# Fitting a minibinder to a PqqD family protein

The binder covers a surface built mainly from the target's β-strands, together with a loop and part of a helix. The target is a PqqD family protein from Chloroflexota, and the sequence shown may be one domain of it. The binder is a helical miniprotein of 63 residues.

Target sequence: MKRIEITLRDQPHQSPNAVSETVDGQAVIINLAKGTYISLNETGSFLWDRLDGKTSLESIAQALAEAYDVDITITRPDVLDLARELLHEGLITLAAERA

Starting binder: MIEKENESLQEFFNWIKKNKEKIPKDKKDFEKLEKELLKYVEKEKDKIVKIAMKTLIKYLKNQ

A model of the two together, with the target as the first chain:
Amino acid sequence: MKRIEITLRDQPHQSPNAVSETVDGQAVIINLAKGTYISLNETGSFLWDRLDGKTSLESIAQALAEAYDVDITITRPDVLDLARELLHEGLITLAAERA
Amino acid sequence: MIEKENESLQEFFNWIKKNKEKIPKDKKDFEKLEKELLKYVEKEKDKIVKIAMKTLIKYLKNQ
């Protein structure tokens, strides 16, 4: 099955294969499939905390731009890059997974 | 973004996977197990790894 290309219109959600806790504004995420972990910095954690299946990546990019006074032309690609990495590692899913 | 491996966390995770069916569902027995698991957490000096181990314990509690 071909890999789904993620876009700013997508509304990803945290995968059931990911368990996480945010401490001091930093998300610690465990990959239950691999037994590995990552930690995200403040802006990455901002993204992670909003991956609820109802919020588009565009909306998150706009919220990041406003919250951190950063140009939207920077936050859009940064949001897409992180979302792609999380998808590749199986830590997020899109609203409808294809079999 | 770079996924990290940690030897203590991997041992903890592997123990959980091997013993999944043996994990007590009774609250009192789970609390005894949780107390013992937290002893291993307290040995870990890396704050992020400690958080990860506690997160796994919380996950087990909620299963």

All structures and binding effects described here are computed rather than measured. Each mutant is made from the current lead and compared with it, beginning with the starting binder.

## I to Y at position 51

What does I to Y at position 51, in the binder's third helix, do to binding?

Predicted binding is weaker, so isoleucine stays. I51 rests against target V23 and V28, whereas tyrosine keeps only V23. The large, flat ring probably fits these valines less well than a compact, branched side chain.

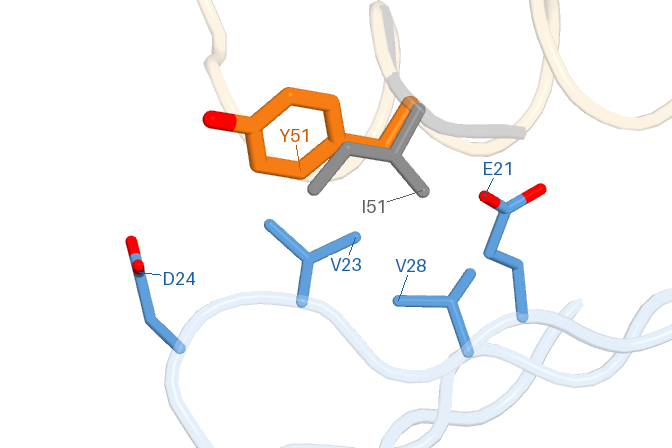
I to Y at position 51, with the old side chain in gray, the new one in orange, and target E21, V23, D24 and V28 in blue. Throughout, dashed lines are the polar contacts of just the one model drawn; the text counts only contacts that most of the models share.

## K to V at position 4

How does K to V at position 4, in the binder's opening loop, fare?

Predicted affinity is about the same, and the substitution is not kept. Both residues touch target Y37 and share a backbone-to-backbone hydrogen bond with it, which needs no particular side chain. Elsewhere, binder M1 gains contact with target E89, and binder E3 loses its hydrogen bond to target N31.

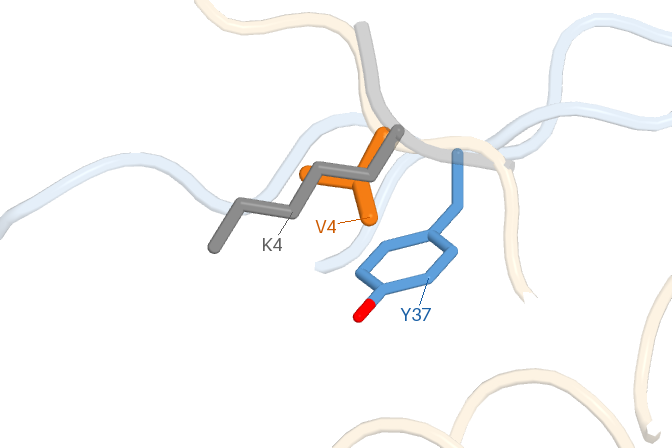
K to V at position 4, beside target Y37.

## A to L at position 52

What follows from A to L at position 52, in the third helix?

Predicted binding hardly changes, and alanine remains. A52 touches target I30, while leucine also reaches V28 and Y37. However, binder V49 loses Y37 and binder I51 loses V28, so leucine may simply take over its neighbors' hydrophobic contacts.

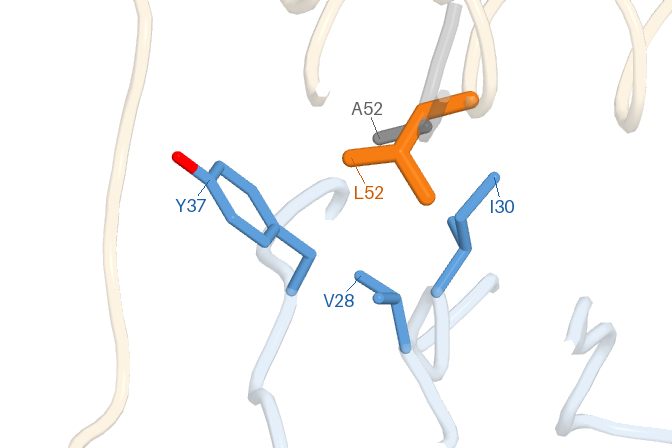
A to L at position 52, with target V28, I30 and Y37.

## I to K at position 51

Does I to K at position 51, in the third helix, alter binding?

Predicted affinity falls, and the current lead stands. Lysine keeps isoleucine's contact with target V23 but loses V28, and it forms no salt bridge with nearby target E21 or D24. A flexible, charged chain appears poorly suited to this nonpolar spot.

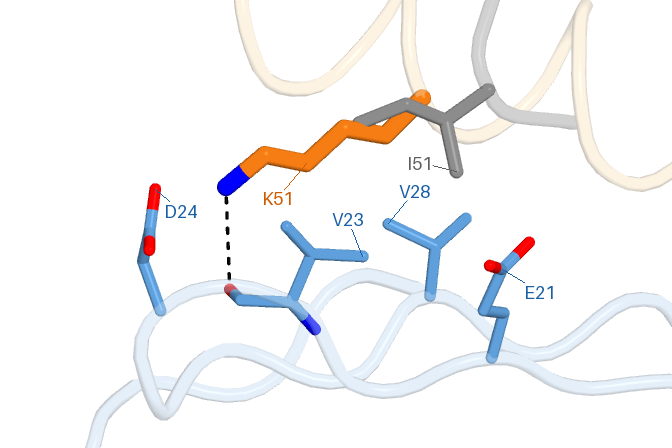
I to K at position 51, with target E21, V23, D24 and V28.

## I to F at position 51

What about I to F at position 51?

This mutant is predicted to bind more weakly and is set aside. Phenylalanine also touches target V23 without V28. Since it lacks both tyrosine's hydroxyl and lysine's charge, polarity alone cannot explain the series, and isoleucine's shape probably matters.

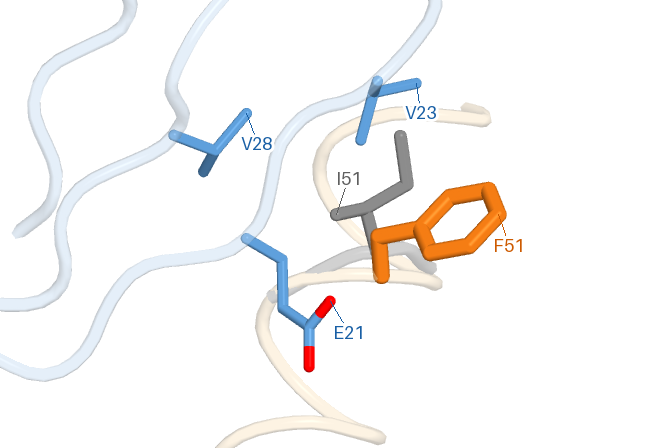
I to F at position 51, with target E21, V23 and V28.

## V to M at position 49

How does the design respond to V to M at position 49, in the third helix?

Predicted affinity holds roughly steady, so valine is retained. Either side chain lies against target Y37. The binder shifts, and its M1 trades side-on contacts with target I38, E85 and L86 for T43, G44 and a backbone hydrogen bond with N41. These changes may offset each other.

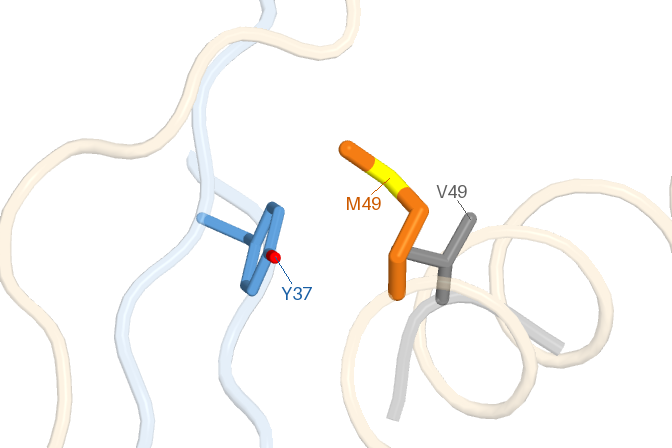
V to M at position 49, beside target Y37.

## K to R at position 58

Does K to R at position 58, in the third helix, make a difference?

It makes little difference to predicted binding, and lysine stays. Both positively charged side chains form a salt bridge with target E21, so the charge seems to serve equally well in either form.

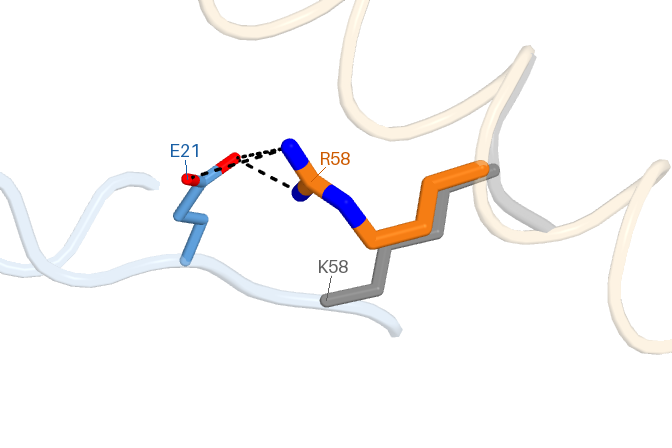
K to R at position 58, beside target E21.

## N to Y at position 6

What happens with N to Y at position 6, in the opening loop?

Predicted binding weakens, and the mutant is dropped. Asparagine only grazes target Y37, while tyrosine settles against it. Yet the binder moves, and its M1 loses packing with target I38, E85 and L86. The local gain appears to cost more elsewhere.

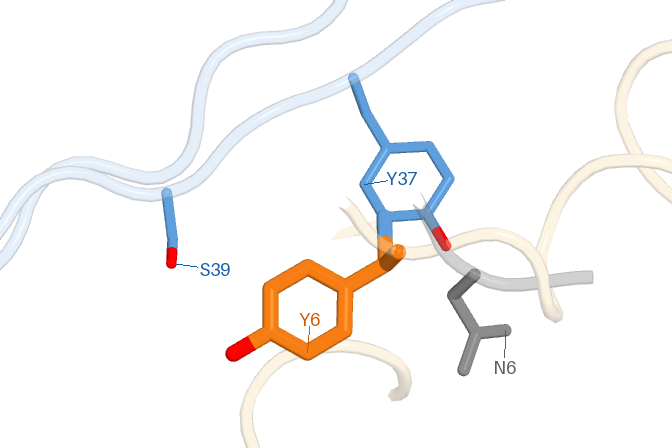
N to Y at position 6, with the old binder laid onto the new pose near target Y37 and S39.

## K to W at position 4

What is the effect of K to W at position 4, in the same loop?

Predicted affinity falls, leaving the current lead in place. Tryptophan preserves lysine's backbone hydrogen bond and contact with target Y37 and extends to I38 and S39. Binder E3 loses its bond to target N31, but that also happens in neutral mutants, so the contacts do not clearly explain the decline.

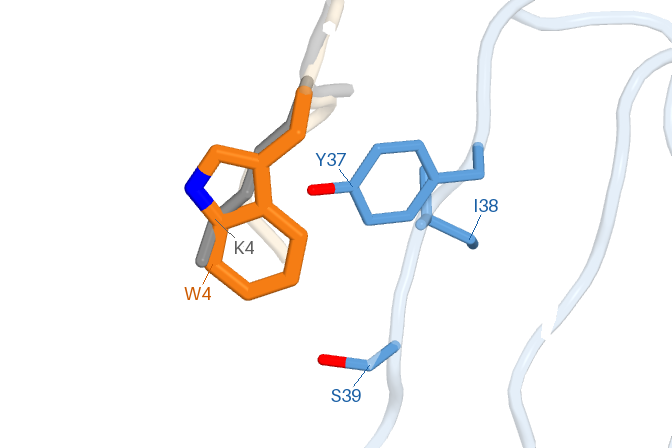
K to W at position 4, with target Y37, I38 and S39.

## K to Y at position 20

How does K to Y at position 20, in the first helix, affect binding?

Predicted binding is essentially unchanged, and tyrosine is not adopted. Neither residue keeps in contact with the target, so the ring presumably has no target surface to bury.

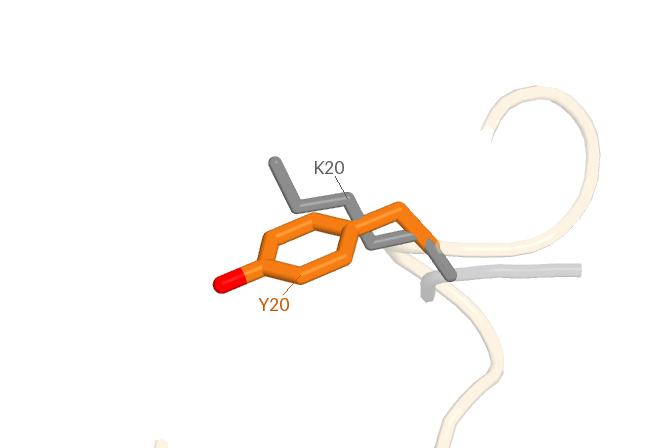
K to Y at position 20, with no target residue close enough to be drawn.

## A to Y at position 52

What comes of A to Y at position 52, in the third helix?

Predicted binding is weaker, so alanine stays. This mutant cannot be placed reliably on the target, leaving its contacts uncertain. Alanine sits against target I30 and leucine is tolerated, which suggests that a rigid aromatic ring may exceed the available room.

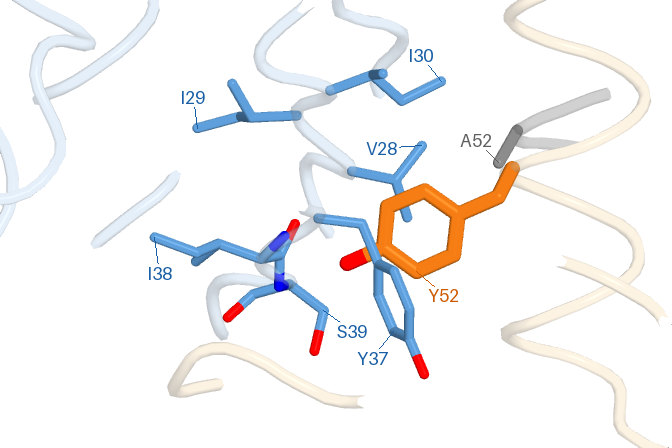
A to Y at position 52, with target V28, I29, I30, Y37, I38 and S39.

## I to L at position 23

Does I to L at position 23, in a binder loop, change anything?

Predicted affinity stays about level, and the substitution is left behind. These similar hydrophobic residues both lack lasting contact with the target, which likely explains the result.

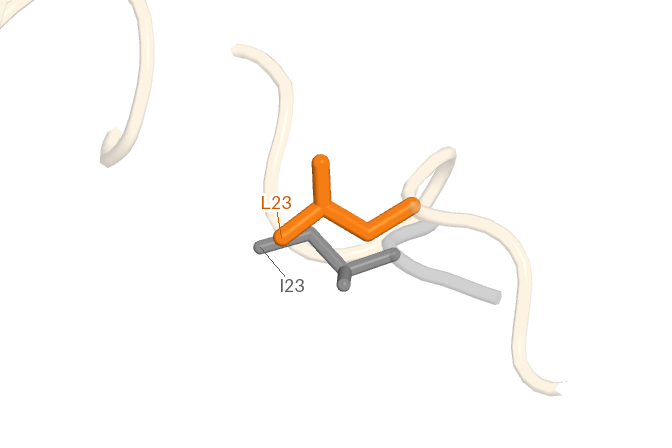
I to L at position 23, with no target residue near enough to show.

## F to W at position 13

What does F to W at position 13, in the first helix, do?

Predicted binding is stronger, and this mutant becomes the current lead. Phenylalanine touches L32 and G35 in the target loop. Tryptophan stays against L32 and hydrogen-bonds to its backbone, using a ring NH that phenylalanine lacks. Binder Q10 now rests on G35, while binder L56 loses target I30. The new hydrogen bond is a plausible source of the gain.

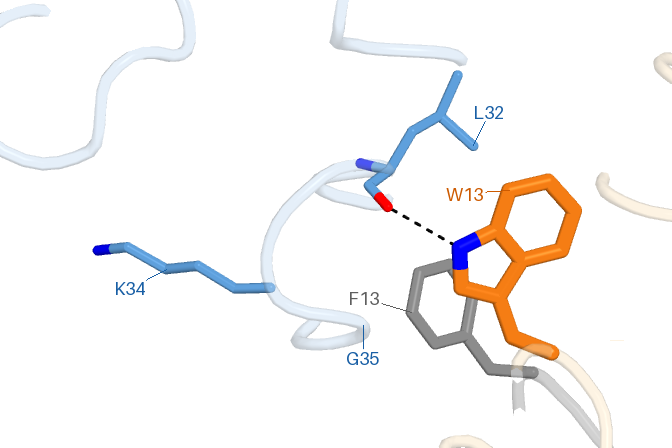
F to W at position 13, with target L32, K34 and G35.

## K to M at position 4

With W13 in the binder, how does K to M at position 4 fare?

Predicted affinity rises, and methionine is carried forward. The backbone hydrogen bond and contact with target Y37 persist, so no new contact explains the gain. An uncharged side chain may suit the aromatic neighbor in this design, although the earlier valine and tryptophan mutants show that removing the charge is not always enough.

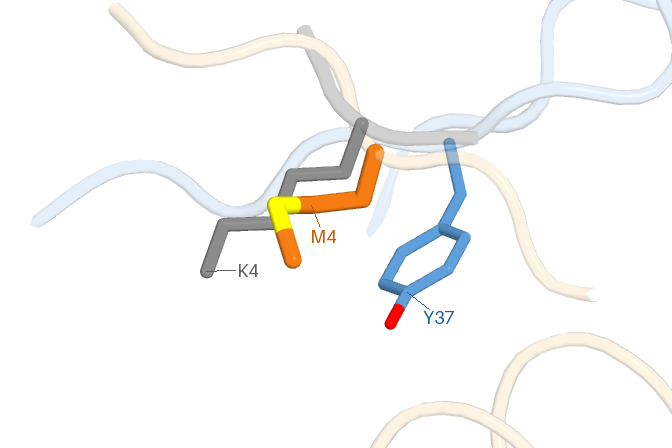
K to M at position 4, beside target Y37.

## Y to N at position 59

What results from Y to N at position 59, late in the third helix?

Predicted binding is far weaker, and tyrosine is kept. Y59 spans target V19 and L32, whereas small, polar asparagine reaches only V19. Uncovering hydrophobic L32 probably contributes to the loss. New contacts elsewhere, including binder E5 with target T36 and binder W13 with target G35, do not compensate.

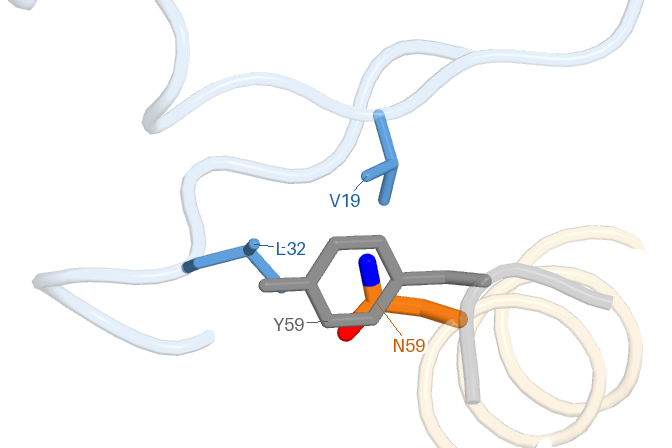
Y to N at position 59, with target V19 and L32.

## M to V at position 4

How does M to V at position 4, in the opening loop, turn out?

Predicted affinity rises, making this mutant the current lead. Valine retains methionine's backbone hydrogen bond and contact with target Y37, and binder E5 now touches target T36. Valine favors an extended backbone, which might help the loop lie along the target strand. It was neutral in the starting binder, however, so its benefit may depend on binder W13 in a way the contacts do not explain.

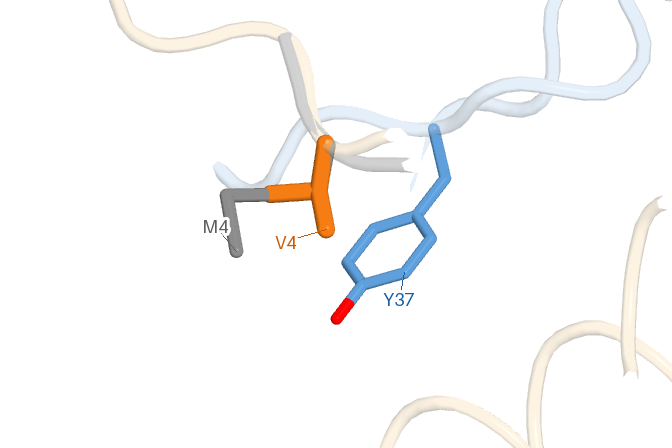
M to V at position 4, beside target Y37.

## What this target wants from a binder

The best design overall combines F to W at position 13 with K to V at position 4. Its predicted binding is far stronger than the starting binder's, and its interface is modelled with confidence.

Final binder: MIEVENESLQEFWNWIKKNKEKIPKDKKDFEKLEKELLKYVEKEKDKIVKIAMKTLIKYLKNQ

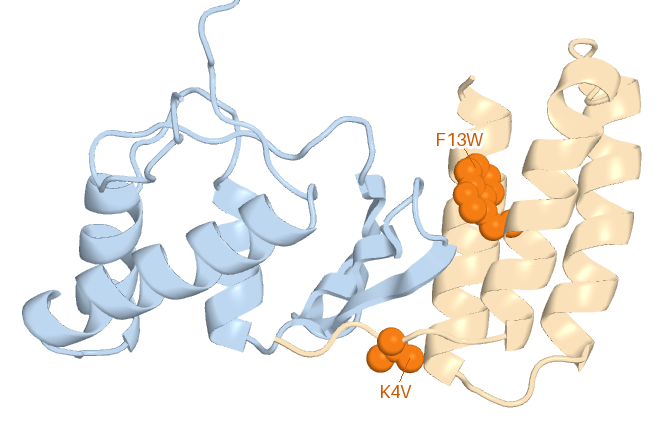
The final complex, with the target in pale blue, the binder in pale orange, and side chains that differ from the start as orange spheres.

The predictions favor a binder whose third helix fits closely over the target's hydrophobic strands: branched I51 against target V23 and V28, alanine or leucine at position 52 against target I30, and aromatic Y59 across target V19 and L32. Lysine or arginine at position 58 pairs with target E21.

They also favor binder W13, which both covers target L32 and bonds to its backbone. Alongside it, compact valine is preferred at position 4, where the backbone pairs with target Y37. Binder M1, E3, L9, Q10, I48, T55 and L56 also line the interface, but their preferences are untested.

The predictions argue against aromatic rings or lysine at position 51, tyrosine at 6 or 52, tryptophan at 4 and, above all, asparagine at 59. They favor side chains that match the local shape and hydrogen-bonding groups over those that merely add bulk.